# Designing a minibinder against a Weissella chemotaxis protein

The target, a chemotaxis protein from Weissella, or possibly one domain of it: MVKNKFGNPQQYAMQLSEIVQKTEEIGTNVAPFFAKLEEAMQADKLAEMPKNEFQEIAAEFDETVEAYEETITRMKQLKAPVRVMGTHQSMMTTYREYVDATRQMAESLDVTKQEIAQPAFGESEVAQEDLMDKFTAQINRILTSVL

The starting binder, 94 residues long: SPRTSRERPRYILVKLVKLIANMFLVILEMFKDEPGAEEEIEELKEIAEDLAEDAVEQLENLADDEEVEELIAATRELGRQVKELVDEILERRR

In silico complex, binder last:
């Protein structure tokens, strides 16, 4: 973590960057499992996927949600400078919504039937993209204000 | 433009990598004159280099198309910009 030897805006910016780095790491770690699922979905072969492989994908999605929840906990500990407090709070709301969309995706996997619930899965995909665009815009606005 | 299920995770990850690099450039500007920040400045260079290298390797394993090539080029450029700024800041301090 960032050492506590710098001013609040500097420490905040470093800590916020660590949150974004963690968010990228979590997404990168789950990406191969999503790719396997997506390939089977496109081929209409979810039912033919080995049971242990579908179970592993579902478990990785659940672990992704847990990692994002831990990231929210770290984010709540940040001390945002007064000038960016409003945008920081809005960003935290956006991040919560992103995690909720990720959870909706995870819950759309029916491990017993090896099926994916629609429209929940598709809605979660669109929500994730829209919320990440919003998160990025909020971070960029914070960066402009911190300087 | 419509994004498929296959494209969305790439889009999200590319956006995050680009965001991290932009954050590092801003952070380096905040630290460039800060006494005693050399260790933190060096750390950002190392992180940016590792992140860019890892991201490029991931992208090179995907389909060989123009979008992937543009993503690779953008990722390398951002890593280069962070490295150059760090080298410039540290050289001025010597």
């Amino acid at each position: 973590m960032v050492k506590n030897k710098f001013g609040n805006p500097q420490q905040y910016a470093m800590q916020l960057s660590e949150i974004v780095q963690k968010t990228e790491e979590i997404g990168t770690n789950v990406a191969p499992f999503f790719a396997k699922l997506e390939e089977a979905m496109q081929a209409d072969k979810l039912a033919e996927m080995p049971k242990n492989e579908f179970q592993e994908i579902a478990a990785e999605f659940d672990e992704t949600v847990e990692a994002y929840e831990e990231t929210i906990t770290r984010m709540k500990q940040l001390k945002a400078p007064v000038r960016v407090m409003g945008t920081h709070q809005s960003m935290m709301t956006t991040y919560r919504e992103y995690v909720d969309a990720t959870r909706q995706m995870a819950e759309s996997l029916d491990v017993t039937k090896q099926e994916i619930a629609q429209p929940a899965f598709g809605e979660s995909e669109v929500a994730q993209e829209d919320l990440m665009d919003k998160f990025t815009a909020q971070i960029n606005r914070i960066l402009t204000s911190v300087l | 433009s419509p994004r498929t299920s296959r494209e969305r995770p790439r889009y999200i990850l590319v956006k995050l990598v680009k965001l991290i690099a932009n954050m590092f450039l801003v952070i380096l500007e905040m630290f460039k004159d800060e006494p005693g920040a050399e260790e933190e400045i060096e750390e950002l260079k190392e992180i940016a280099e590792d992140l860019a290298e890892d991201a490029v390797e991931q992208l090179e394993n995907l389909a060989d198309d123009e979008e992937v090539e543009e993503l690779i080029a953008a990722t390398r450029e951002l890593g280069r910009q962070v490295k150059e700024l760090v080298d410039e800041i540290l050289e001025r301090r010597r």

Let's look at the site. The binder's first helix lies along a helical face of the target, meeting nonpolar target residues such as Val20, Met132, Ile139 and Leu143, and acidic ones such as Glu24, Glu129 and Asp133. All the structures and effects we'll discuss are computed, not measured. Each trial edits the best design so far, which I'll call the incumbent.

## 1. Arg8Pro

We assess Arg8Pro, and the binder is predicted to perform like the incumbent, which stays. Arg8, early in the first helix, lies against target Glu125 and forms a salt bridge with target Glu129. Proline holds neither contact, so that charge pair appears dispensable.

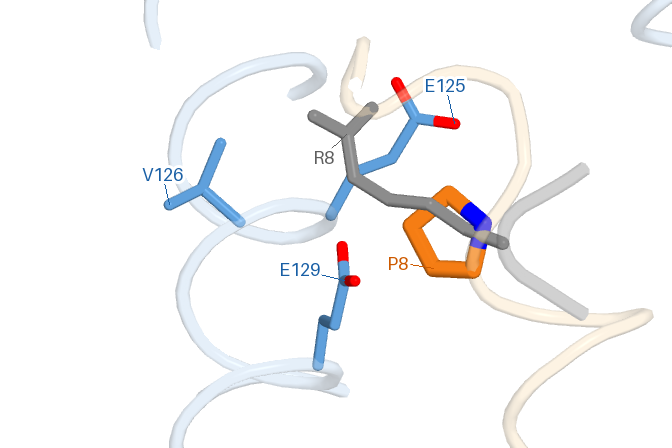
Arg8Pro near target Glu125, Val126 and Glu129, with the old side chain gray, the new one orange and the target's residues blue. Here and below, any dashes link polar atoms that lie close in one sampled model; only those that persist from model to model count as bonds in the text.

## 2. Arg6Tyr

For the Arg6Tyr variant, predicted binding persists essentially unchanged, and we keep arginine. This loop residue gives up its salt bridge to target Glu38, while tyrosine still rests against that glutamate. The charge seems to add little here.

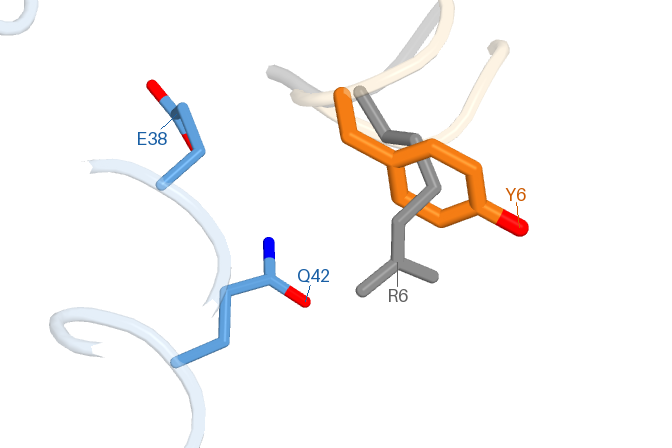
Arg6Tyr beside target Glu38 and Gln42.

## 3. Leu13Ala+Glu34Asn+Glu40Ala

With Leu13Ala+Glu34Asn+Glu40Ala, the binder is expected to bind about as strongly, so the incumbent stands. Leu13 in the first helix covers target Gly27 and Thr28, whereas alanine only grazes the surface. In the following loop, Asn34 keeps the hydrogen bond to target Gln10 but leaves target Phe6. On the second helix, Ala40 loses both target Phe6 and a salt bridge to target Lys5. As a group, these contacts look expendable.

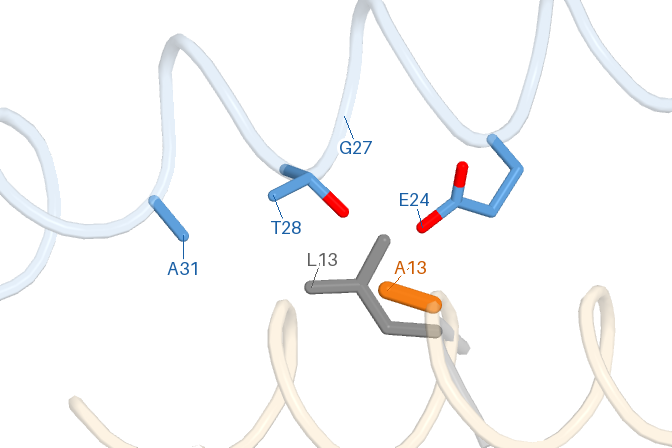
Leu13Ala opposite target Glu24, Gly27, Thr28 and Ala31.

## 4. Arg8Asn+Lys15Leu+Leu16Lys

Assuming the binder acquires Arg8Asn+Lys15Leu+Leu16Lys, the complex is predicted to be far less stable, and we discard the edits. No reliable binding arrangement emerges, so we can only reason from the old contacts. Arg8 has already proved replaceable. Further along that helix, Lys15 pairs with target Asp133, and Leu16 nestles among target Thr23, Glu24 and Met132. Exchanging them may both break a salt bridge and bury a charge, though we can't separate the effects.

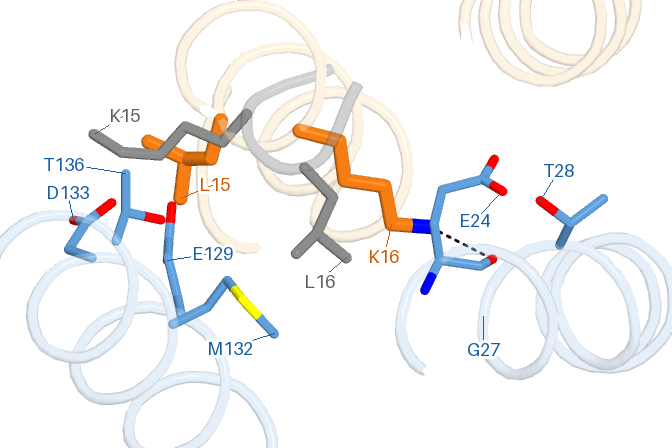
Leu16Lys and Lys15Leu near target Glu24, Met132, Asp133 and Thr136.

## 5. Leu13Phe+Met23Val+Leu51Gln

My prediction is that Leu13Phe+Met23Val+Leu51Gln weakens binding, so the incumbent remains. Met23, midway along the first helix, reaches target Leu16, Ser17, Val20, Ile139 and Leu143; the shorter valine retains only Ser17 and Leu143. Phe13 shifts from target Gly27 and Thr28 to Glu24, and Gln51 on the second helix gains a hydrogen bond to that same glutamate. An underfilled pocket is a plausible cause, but no variant isolates it.

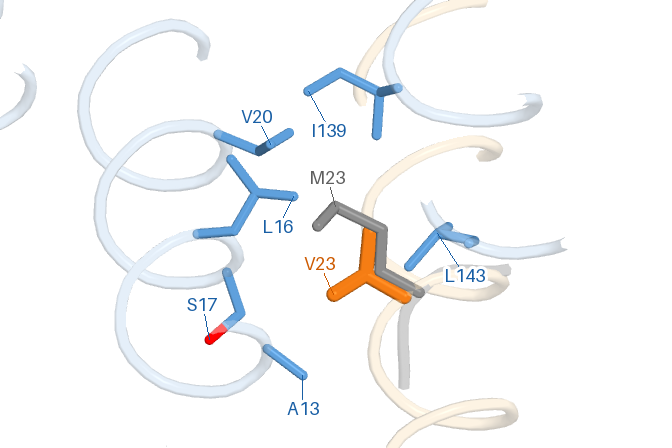
Met23Val among target Ala13, Leu16, Ser17, Val20, Ile139 and Leu143.

## 6. Ile12Leu+Ile20Val+Ile27Val

Against the incumbent, Ile12Leu+Ile20Val+Ile27Val is predicted to make a much poorer binder, and we drop it. All three sit on the first helix's binding face. Leu12 keeps target Met132 but loses Gln128 and Glu129, Val27 keeps target Ala13 but loses Met14, and the binder's Val20 meets the same neighbors with less bulk. Chemically these edits are mild, which suggests that their combined shape matters.

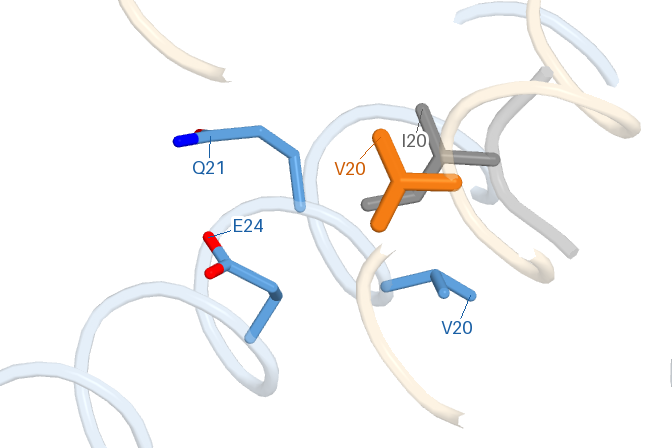
Ile20Val facing target Val20, Gln21 and Glu24.

## 7. Ile47Asp+Gln58Ala+Asn61Glu

We assess Ile47Asp+Gln58Ala+Asn61Glu, and the binder is predicted to outperform the incumbent, so it takes over. On the second helix, Asp47 only brushes target Gln21, as isoleucine does. Gln58 and the loop residue Asn61 have no lasting contacts, but Ala58 meets target Thr28 and Glu61 meets target Pro32. The binder's Leu62 also reaches target Ala31, while its Leu13 leaves target Gly27 and Thr28. This end of the second helix may settle closer, though the credit belongs to the set.

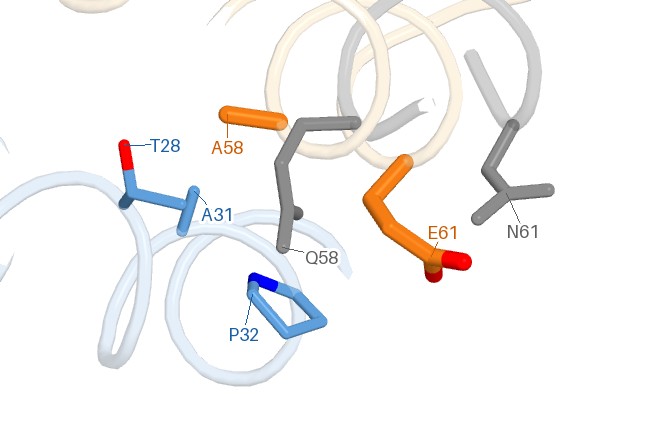
Asn61Glu and Gln58Ala near target Thr28, Ala31 and Pro32, with the old binder laid onto the new pose.

## 8. Ile20Leu

For the Ile20Leu variant, predicted binding deteriorates, and isoleucine stays. Both side chains touch target Val20, Gln21 and Glu24, and the binder's Asp47 even gains a hydrogen bond to target Gln21. The contacts don't explain the loss; I infer that isoleucine's particular shape fits better.

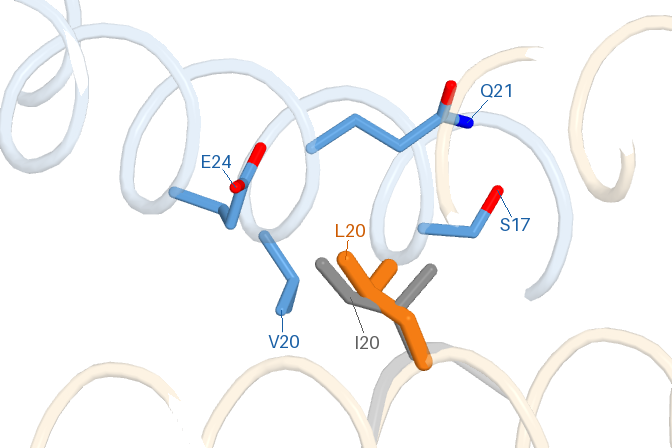
Ile20Leu beside target Ser17, Val20, Gln21 and Glu24.

## 9. Ala55Met

With Ala55Met, the binder is expected to bind less strongly, so we keep alanine. This second-helix residue goes from skimming target Glu24 to pressing against it, while the binder's Glu61 loses target Pro32. Perhaps the long side chain props the helix away from the target.

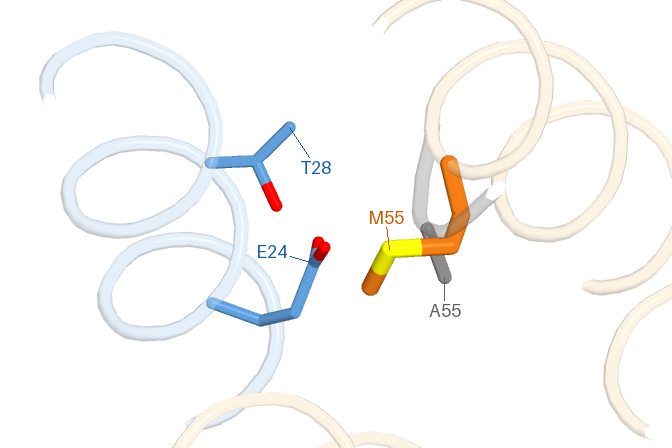
Ala55Met next to target Glu24 and Thr28.

## 10. Asp54Arg

Assuming the binder acquires Asp54Arg, the complex is predicted to be more stable, and this becomes our incumbent. Asp54, on the second helix, puts a negative charge close to target Glu24. Arginine makes no persistent contact, so the likely benefit is relief of repulsion. Meanwhile, the binder's Leu13 returns to target Gly27 and Thr28.

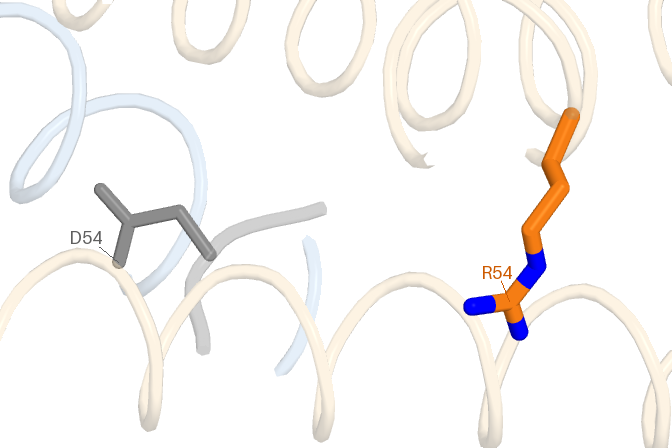
Asp54Arg, with the old binder laid onto the new pose and no target residue close enough to draw.

## 11. Arg3His+Ile20His+Val82Tyr

My prediction is that Arg3His+Ile20His+Val82Tyr weakens binding, and we leave it behind. In the opening loop, His3 trades a salt bridge to target Glu129 for a hydrogen bond. His20 keeps isoleucine's neighbors and adds a hydrogen bond to target Glu24. Position 82, on the third helix, has no stable contact either way. A poor fit at binder position 20 would agree with the earlier trials, but the other edits may contribute.

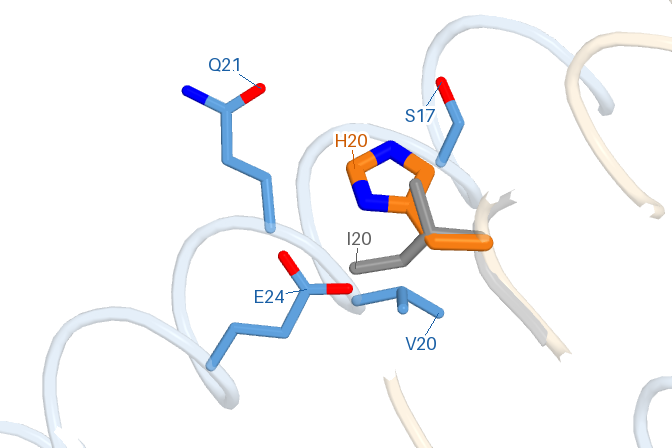
Ile20His against target Ser17, Val20, Gln21 and Glu24.

## 12. Pro9Met

Against the incumbent, Pro9Met is predicted to leave binding about the same, so proline remains. Either residue, near the start of the first helix, rests on target Phe34. Both offer that ring a nonpolar surface, which may be all it needs.

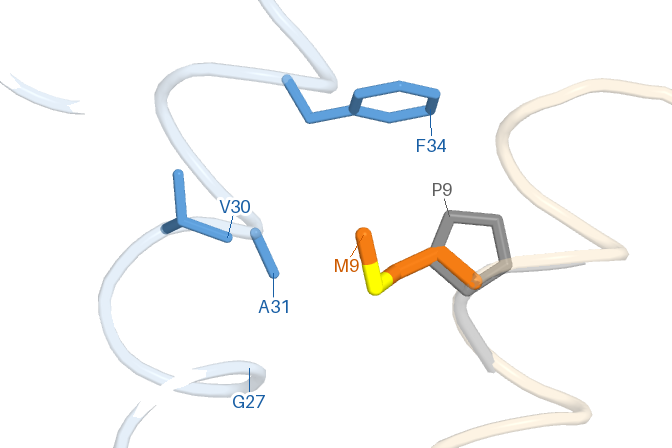
Pro9Met near target Gly27, Val30, Ala31 and Phe34.

## 13. Arg76Asn

We assess Arg76Asn, and the binder is predicted to match the incumbent, which we retain. From the third helix, Arg76 forms a salt bridge with target Glu24 and touches Glu25. Asparagine hardly reaches Glu24, so here is another apparently optional charge pair.

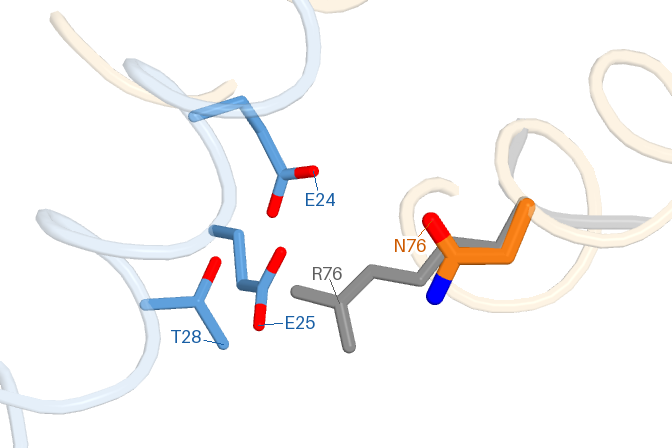
Arg76Asn near target Glu24, Glu25 and Thr28.

## 14. Glu29Gln

For the Glu29Gln variant, predicted binding worsens, and glutamate stays. Glu29, late in the first helix, lies against the target's last residue, Leu147, and glutamine loses that contact. Further away, the binder's Ile72 leaves target Glu24. Why such a similar side chain should do this isn't clear from the contacts.

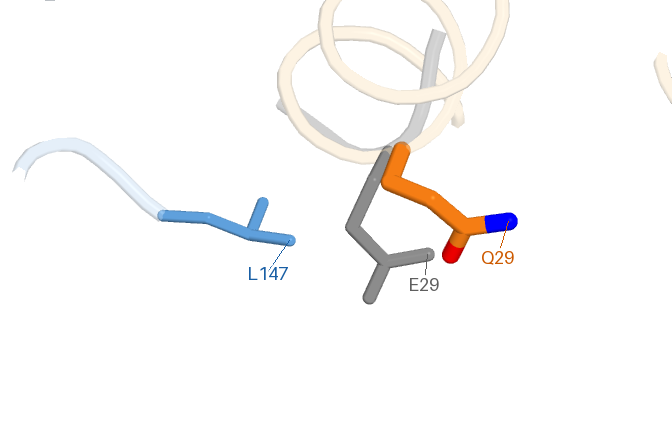
Glu29Gln beside target Leu147.

## 15. Ser5Thr

With Ser5Thr, the binder is expected to bind about as strongly, and the incumbent holds. This loop residue keeps its contact with target Glu38 and its hydrogen bond to target Glu125. Threonine, one methyl group larger, also reaches target Phe34, to no evident benefit.

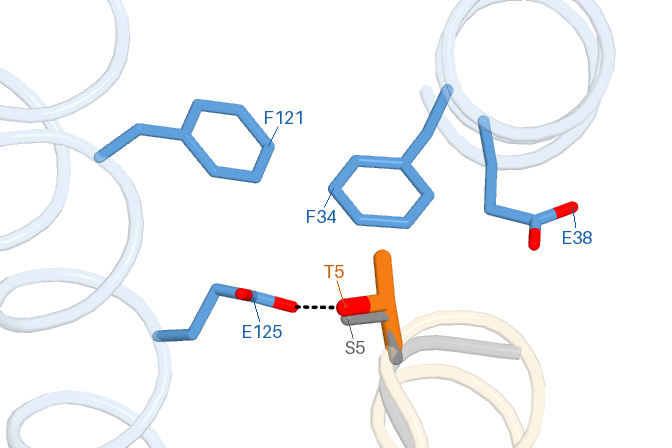
Ser5Thr among target Phe34, Glu38, Phe121 and Glu125.

## 16. Leu44Met+Ala74Glu+Arg76Glu

Assuming the binder acquires Leu44Met+Ala74Glu+Arg76Glu, the complex is predicted to be about as stable as before, and we don't adopt it. Positions 44 and 74, on the second and third helices, have no lasting target contact before or after. Glu76 replaces a salt bridge with a like charge near target Glu24 and Glu25. So repulsion isn't costly everywhere, perhaps because this side chain can turn toward water.

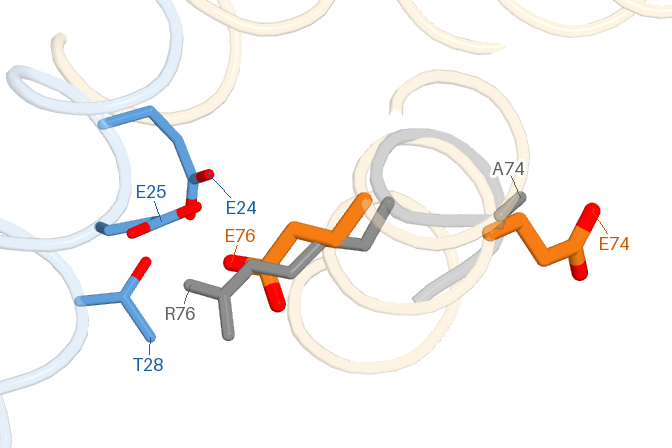
Arg76Glu and Ala74Glu near target Glu24, Glu25 and Thr28.

## What this target wants

The best design comes from trial 10. It carries Ile47Asp+Asp54Arg+Gln58Ala+Asn61Glu and is predicted to bind far better than the starting binder.

Its sequence: SPRTSRERPRYILVKLVKLIANMFLVILEMFKDEPGAEEEIEELKEDAEDLAERAVEALEELADDEEVEELIAATRELGRQVKELVDEILERRR

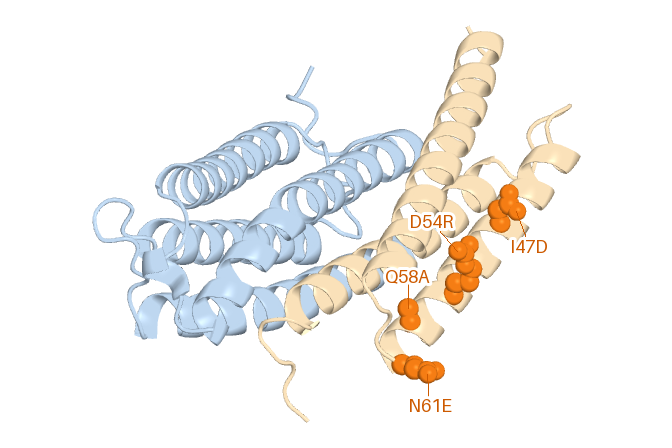
The whole final complex, with the target pale blue, the binder pale orange and the side chains that differ from the start as orange spheres.

The predictions favor preserving the nonpolar stripe on the binder's first helix: Ile12, Leu16, Ile20, Met23 and Ile27. Isoleucine at 20 has the most direct support, since even leucine does worse. Grouped edits suggest keeping a long side chain at 23, a nonpolar one at 16, and Lys15 opposite target Asp133. Glu29 is also preferred over glutamine.

On the binder's second helix, they favor arginine over aspartate at 54, a small residue at 55, and Asp47, Ala58 and Glu61 as a set. Binder positions 5, 6, 8, 9 and 76 tolerate the replacements tried, even where a salt bridge disappears.

What the predictions discourage is shrinking, reshaping or charging the nonpolar stripe, crowding position 55, and placing an acid at 54 beside target Glu24.